Biochemist: The target is a bacterial rhodanese domain-containing protein, possibly just one domain of it: MKKLFAIALSVLLLAGCASTPKECPPCATPDASEPTTAAPAPLPEPRDTTKTYKPSKDAADEACTAEVWATGCSSINVDNLTEYLGRDDVLYIDLRDYNDYAKKHLRNFEVIPYFALIFDEAAGTEGKPQLYGGTLDAPVATYEESAALLEAMFPKDKTIFLMCQSGGRVAQMMKLMNSLGYDMSKVYNVGGMGQFTDSKFAPYTTDNAEIVLEATYSFEGLTPATK

The starting design is a 90-residue minibinder: KKRKKRYKLTITISSDIDDKGRRRFRFVVVVTDDDDDDDDDDPDLLAVVILDFYYDDDGNPTFRSFEVEGNGDDDEEIIAFLFRLLRIRR

Here is the predicted structure of the unmutated complex.
């Protein structure tokens, strides 16, 4: 009687082949001196250990290490991110709220609202539906399904570029991912929309500043974890 | 884009097992036009967006689907907007 024939053809067609204007730009001029094909640019290590950062507003500078998630330690950032857009081996995630994303975002980035869905220290209490609570260093799953749902949104076997408004939510998310056993060598803090303001970014940006959007969230049919 | 547009999104996230035994996470996004506050006061339903994520028995993702059940024939702009808004693939 019921069937799975409600095929989401739009999704399958998009995954099947965009054989027209969504093709990559021509990479060659009409000259024989250019290479016929080029490998994608190799990804640098996600943290630049030659940099320093401030751990807090008035703190002294500290050296970056591979274990510092702050935007100031990022090897891919406002200066070079456009060289790494459009890769099939990268999942691009914007951690801002839907309203911010709808108004303006960089192409290739999908939106997964960090504050609304992923983490709140009081998750599981009234009005706090987030997948994880506790602390970022010792997270507590809200639901039995929390780990599987997080891995659906943030696959452990993918290279992931994370952004938000300033990079602060990204640093929090990366702390959570590290606590949950993610390979952090595959996770990049690329900063936030507050840094991609120069007009040179207009070709990479969807801009709908006239949109006003309110979002509300709930989980249904999820199993509360053991208390 | 042409004029200020107000939308309300109600996002429900659920987990179940489909009739083929696959674990499914389902995002249901109900989109309403929230730019009326006159005598009619009823927000207009614009679309219901369903995003499904499927997993095999080993916990590996195997399939995603995207479905829009629109409330109108002006869906092209709304669908394009929803693709930009809810873009969760690439």
């Amino acid at each position: 009687m019921k069937k799975l024939f409600a095929i989401a053809l739009s999704v399958l067609l998009l995954a099947g082949c965009a054989s027209t204007p969504k093709e990559c730009p021509p990479c060659a001029t009409p000259d024989a001196s250019e290479p016929t094909t080029a490998a994608p640019a190799p990804l640098p290590e996600p943290r630049d250990t030659t940099k320093t950062y401030k751990p807090s507003k008035d703190a002294a500078d500290e050296a970056c290490t591979a274990e510092v998630w702050a935007t100031g330690c990022s090897s891919i950032n406002v200066d070079n991110l456009t060289e790494y857009l459009g890769r099939d081996d990268v999942l691009y995630i914007d951690l801002r709220d839907y309203n911010d994303y709808a108004k303006k975002h960089l192409r290739n980035f999908e939106v997964i609202p960090y504050f609304a869905l992923i983490f709140d220290e009081a998750a599981g209490t009234e009005g706090k539906p987030q997948l994880y609570g506790g602390t970022l260093d010792a997270p507590v799953a809200t639901y039995e399904e929390s780990a599987a749902l997080l891995e659906a949104m943030f696959p452990k076997d993918k290279t992931i570029f994370l952004m938000c408004q300033s990079g602060g939510r990204v640093a929090q998310m990366m702390k959570l991912m590290n606590s949950l056993g993610y390979d952090m060598s595959k996770v990049y803090n690329v900063g936030g929309m507050g840094q991609f303001t120069d007009s040179k970014f207009a070709p990479y940006t969807t801009d709908n500043a006239e949109i006003v959007l309110e979002a509300t969230y709930s989980f249904e049919g999820l199993t509360p974890a053991t208390k | 884009k042409k004029r200020k547009k107000r939308y309300k999104l109600t996002i429900t996230i659920s987990s179940d097992i489909d009739d083929k035994g696959r674990r499914r996470f389902r995002f249901v996004v109900v989109v309403t036009d929230d730019d009326d506050d006159d005598d009619d006061d009823d927000p207009d339903l614009l679309a219901v967006v369903i995003l499904d994520f499927y997993y095999d028995d080993d916990g590996n993702p195997t399939f995603r689907s995207f479905e829009v059940e629109g409330n109108g024939d002006d869906d092209e702009e709304i669908i394009a907007f929803l693709f930009r808004l809810l873009r969760i693939r690439r």

What is the site like?

Structural biologist: All structures and binding effects here are predictions from modelled interfaces, not measurements. The binder's first strand pairs with the target's backbone from Glu210 to Glu220. Its second strand meets the target helix around Leu149, and its own helix lies against the target's Tyr98, Tyr101 and Ala102.

Biochemist: After R89G, how well does this binder bind?

Structural biologist: Probably about as well as before, so the starting design remains the current lead. Loop residue Arg89 makes a backbone hydrogen bond to the target's Glu110. In a shifted pose, glycine only grazes Glu110 and Ala152, suggesting that bond matters little.

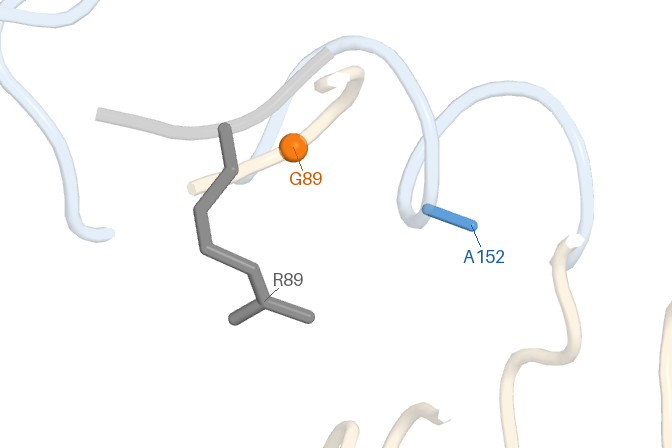
R89G near target Ala152, with the old binder overlaid on the new pose, the old side chain gray, the new residue orange and the target blue. These views use one predicted model apiece and draw its polar contacts as dashes; only those that persist from model to model count as bonds in the text.

Biochemist: What happens to affinity when R84E is introduced?

Structural biologist: Predicted affinity rises, making this the current lead. In the binder's helix, Arg84 rests against target Thr206 and makes a backbone hydrogen bond to Tyr101. Glutamate instead hydrogen-bonds to target His105. The pose shifts, and binder Arg89 gains a salt bridge with target Glu110, so the benefit may be partly indirect.

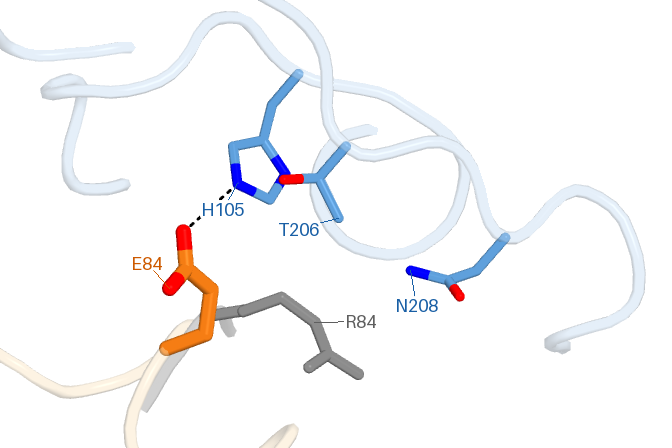
R84E with target His105, Thr206 and Asn208.

Biochemist: Should N60K be avoided?

Structural biologist: Not necessarily; it's predicted to be neutral, and isn't carried forward. Neither residue at this loop position holds a contact with the target. Elsewhere, binder Arg89 gains packing against target Glu110, while binder Phe81 and Leu86 lose theirs against Ile211 and Tyr98, respectively.

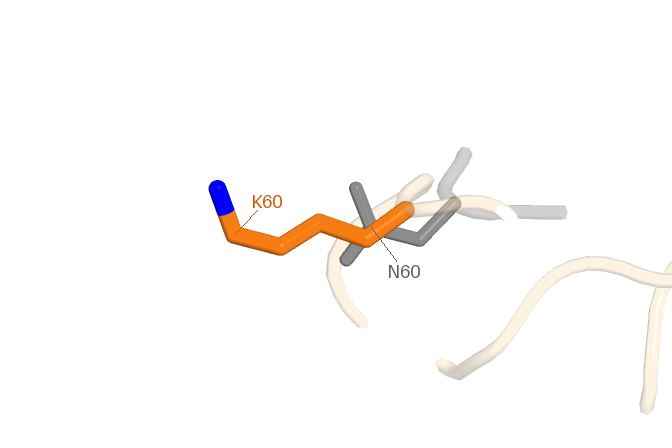
N60K, with no target residue close enough to show.

Biochemist: How does a variant with I13T, E84Y and R90I bind?

Structural biologist: Far less well, by prediction, so the current lead stands. Strand residue Ile13 nestles against the target's Leu117, Leu149 and Phe219; threonine keeps the backbone pairing but, of those three, reaches only Phe219. Tyr84 trades the bond to target His105 for packing against Thr206, Arg89 loses its salt bridge, and position 90 stays unengaged. A smaller, polar residue in a greasy patch is a plausible cause, though no mutation is isolated.

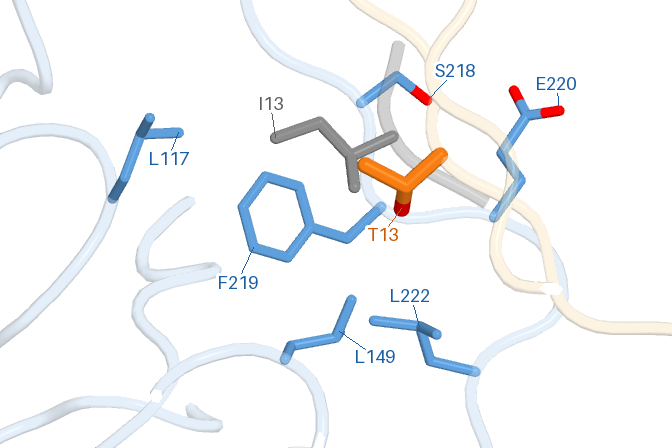
I13T with target Leu117, Leu149 and Phe219.

Biochemist: What do E84R and R87Y together do to affinity?

Structural biologist: Computed affinity holds steady, and neither is kept. Arg84 makes a backbone hydrogen bond to target His105. In the loop, Arg87 only brushes target Glu110, whereas tyrosine lies against Asn108, Phe109 and Glu110. Since glutamate alone outperforms arginine at 84, the ring's packing may offset the reversal.

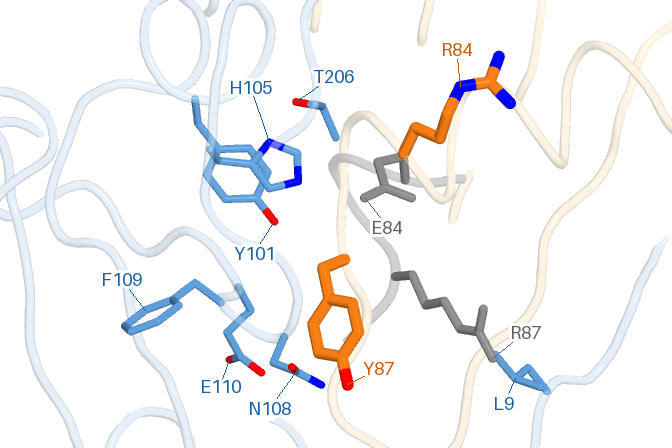
R87Y and E84R with target His105, Asn108, Phe109 and Glu110.

Biochemist: Should S15K with L85M be avoided?

Structural biologist: No, the pair boosts predicted binding and gives the current lead. On the first strand, Lys15 keeps serine's backbone pairing with target Glu220 and adds packing and a salt bridge with Glu145. In the helix, Met85 retains leucine's contacts with target Tyr98 and Tyr101 but exchanges Leu213 for Val111. The charge pairing is an attractive explanation, but the pose also moves, and either mutation could contribute.

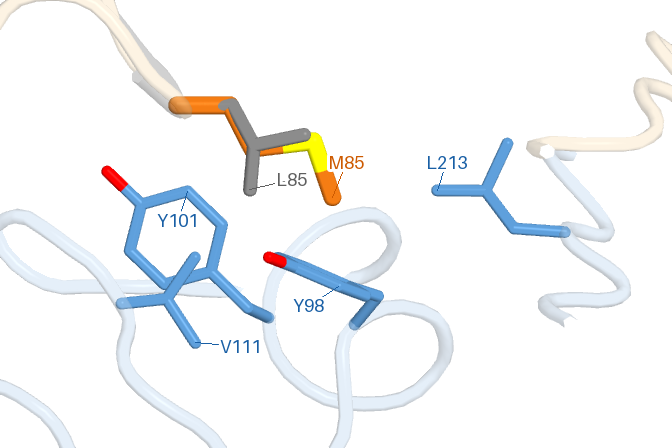
L85M with target Tyr98, Tyr101, Val111 and Leu213, the old binder overlaid on the new pose.

Biochemist: How is binding after R3Y, D44N and I88V?

Structural biologist: It's expected to be much the same, so the current lead stays. All three are in loops, and positions 3 and 44 make no lasting target contact either way. The shorter Val88 loses isoleucine's contact with target Glu110 as the pose shifts, apparently at little cost.

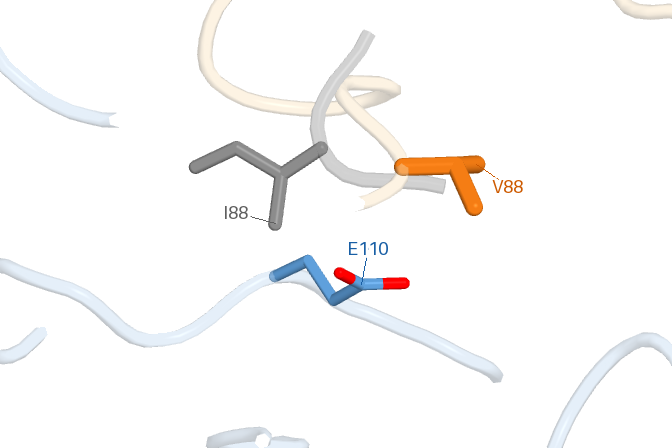
I88V near target Glu110, the old binder overlaid on the new pose.

Biochemist: What happens to affinity with R22K?

Structural biologist: Modelled affinity is about level, and the mutation is left out. The pose shifts, but this second-strand swap preserves the charge, and neither residue consistently touches the target.

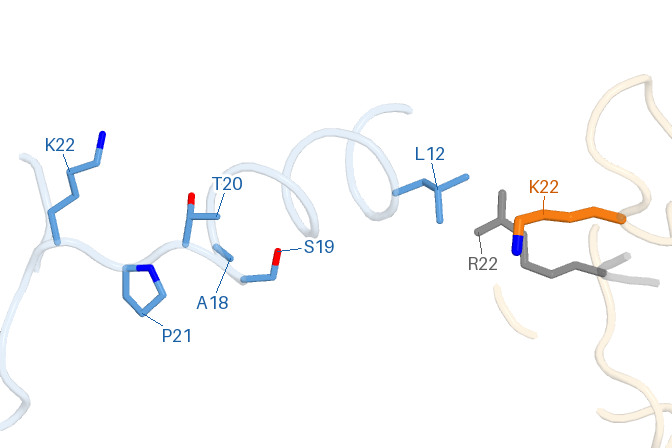
R22K with target Leu12 and Ala18 through Lys22.

Biochemist: Should M85K be avoided?

Structural biologist: Not necessarily; the prediction is neutral, and Met85 stays. Methionine sits against the target's Tyr98, Tyr101 and Val111. In a shifted pose, lysine leans on Tyr98 and Glu110 and hydrogen-bonds to Tyr98 and the Val111 backbone. Its long chain and polar tip may make up for the packing it gives up.

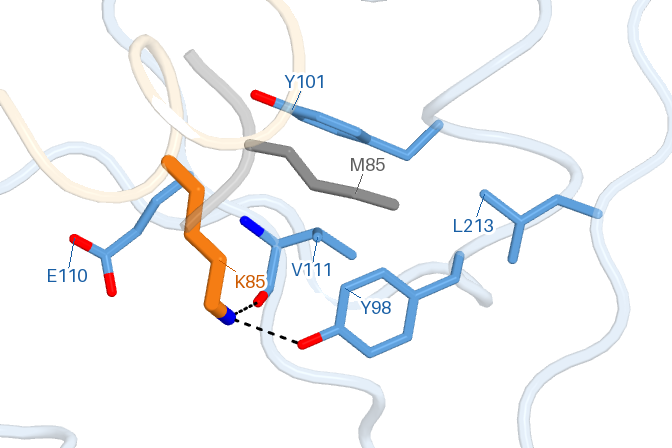
M85K with target Tyr98, Tyr101, Glu110 and Val111.

Biochemist: After R89F, how well does it bind?

Structural biologist: About as well, the predictions say, so Arg89 remains. The pose moves and the backbone hydrogen bond to target Glu110 disappears, with phenylalanine finding no stable partner. As with glycine, that bond looks dispensable.

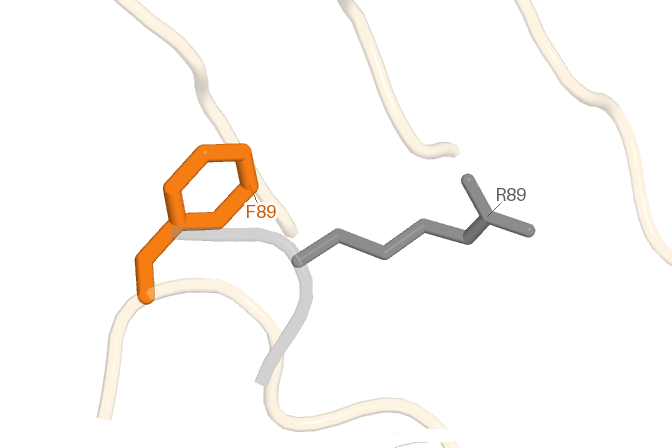
R89F, the old binder overlaid on the new pose, with no target residue close enough to show.

Biochemist: How does affinity respond to K15E, R24L and F63L?

Structural biologist: Predicted affinity falls, and the variant is dropped. Lys15's salt bridge with target Glu145 gives way to two neighbouring negative charges, and its backbone pairing with Glu220 is lost as the pose shifts. Strand positions 24 and 63 have no regular target contact before or after. Repulsion is the likeliest reason, though those other mutations could affect the binder's fold.

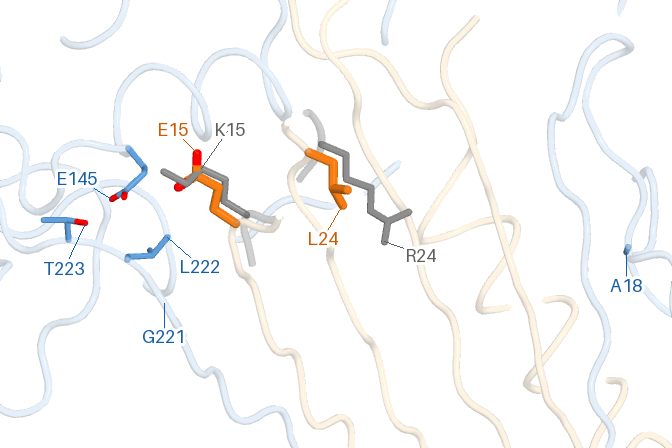
K15E and R24L with target Glu145, Gly221, Leu222 and Thr223.

Biochemist: Should I13Y with K20R be avoided?

Structural biologist: Yes, predicted binding drops sharply, so neither is adopted here. Tyr13 keeps the backbone pairing and contacts with target Leu117 and Phe219 but loses Leu149. The pose shifts, and binder Leu9 comes off target Tyr98. Loop position 20 has no settled contact either way, so I suspect tyrosine's bulk or hydroxyl fits poorly in isoleucine's place.

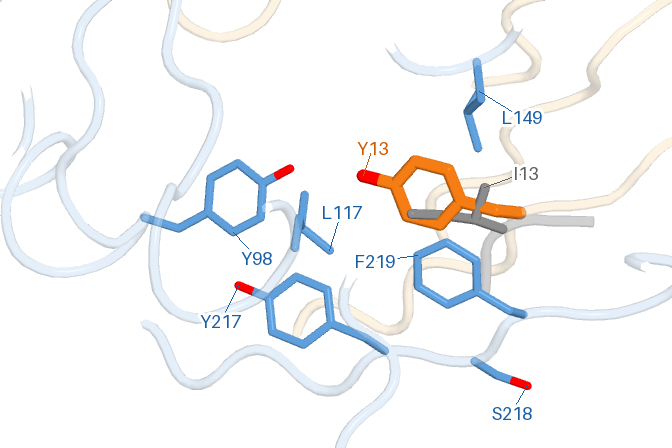
I13Y with target Tyr98, Leu117, Leu149 and Phe219.

Biochemist: How well does it bind after R22K and L86M?

Structural biologist: Predicted binding is about the same, leaving the current lead in place. Position 22 again lacks a consistent partner. In the helix, Leu86 has none either, and methionine merely skims target Tyr98. The shifted pose brings binder Phe53 against target Met153 without evident benefit.

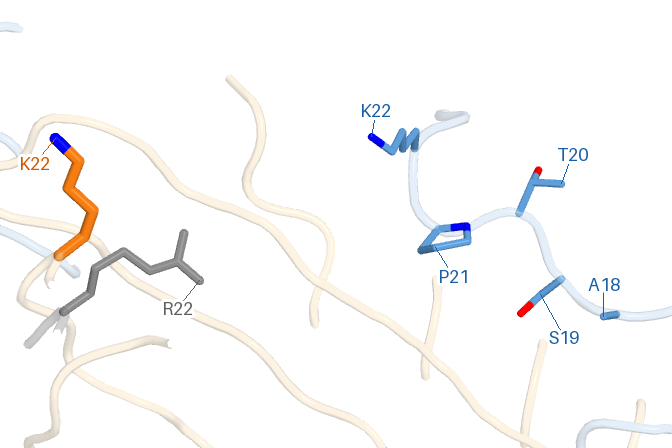
R22K with target Ala18 through Lys22.

Biochemist: What happens to affinity with K5R, L9A and F25S?

Structural biologist: Computed affinity falls steeply, and the variant is set aside. On the first strand, Arg5 adds backbone pairing with target Glu210, while Ala9 keeps leucine's contacts with Leu213 and Ala215 but loses Tyr98. On the second, Phe25 covers target Glu145, Ala148 and Leu149, whereas serine reaches only Leu149. The pose also shifts. Shrinking two hydrophobic side chains probably does the damage, but their shares can't be separated.

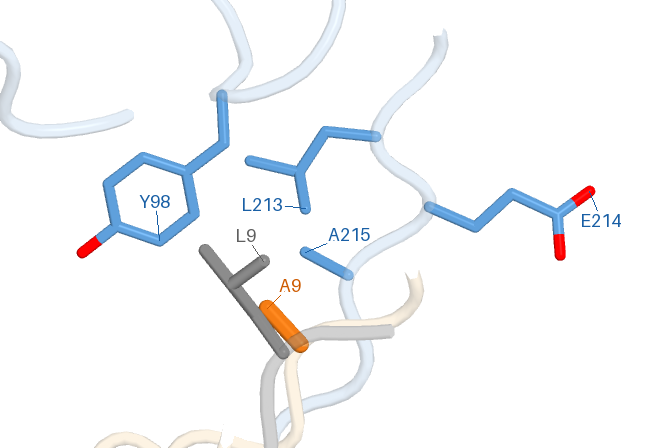
L9A with target Tyr98, Leu213, Glu214 and Ala215.

Biochemist: Should the combination of K20R, F81L and L86F be avoided?

Structural biologist: No, it improves predicted binding and becomes the current lead. In the helix, Phe81 contacts target Ala102 and Leu213, while leucine contacts Ala102 and Tyr101. Phe86 settles against target Tyr98, where Leu86 has no firm contact. Position 20 stays unengaged, but binder Arg64 gains a salt bridge with target Glu110. The helix may fit the two tyrosines better, though no single mutation can take the credit.

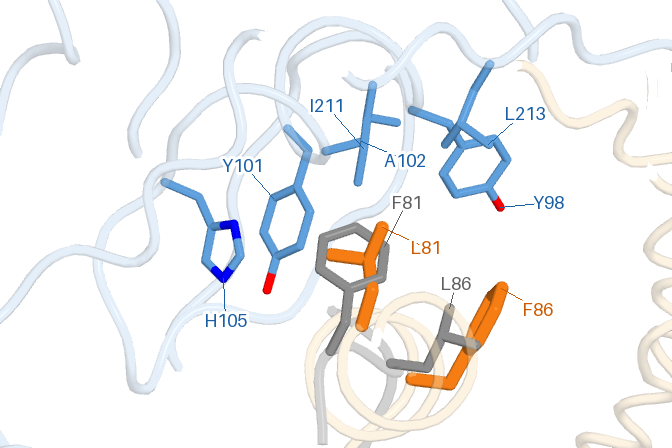
F81L and L86F with target Tyr98, Tyr101, Ala102 and Leu213.

Biochemist: Which design is best overall?

Structural biologist: That one, carrying S15K, K20R, F81L, R84E, L85M and L86F. It is predicted to bind far better than the start, with a confidently modelled interface: KKRKKRYKLTITISKDIDDRGRRRFRFVVVVTDDDDDDDDDDPDLLAVVILDFYYDDDGNPTFRSFEVEGNGDDDEEIIALLFEMFRIRR

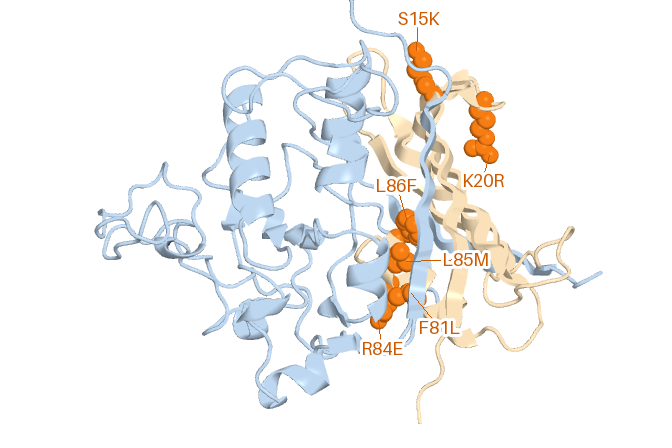
The final complex, with the target pale blue, the binder pale orange and side chains that differ from the start as orange spheres.

Biochemist: So what does this target want from a binder?

Structural biologist: The predictions favor a strand paired along target Glu210 to Glu220, with hydrophobic side chains at binder positions 9, 11 and 13, and Phe25 and Phe27 covering the target helix around Leu149. Isoleucine appears to suit position 13, and a positive charge at 15 complements target Glu145. In the binder's helix, they favor glutamate at 84 beside target His105, and Leu81, Met85 and Phe86 against the target's tyrosines, although lysine also serves at 85.

The loop mutations seem to matter little. What the predictions discourage, judging from combined mutations, is threonine or tyrosine at 13, a negative charge at 15, and small side chains at both 9 and 25.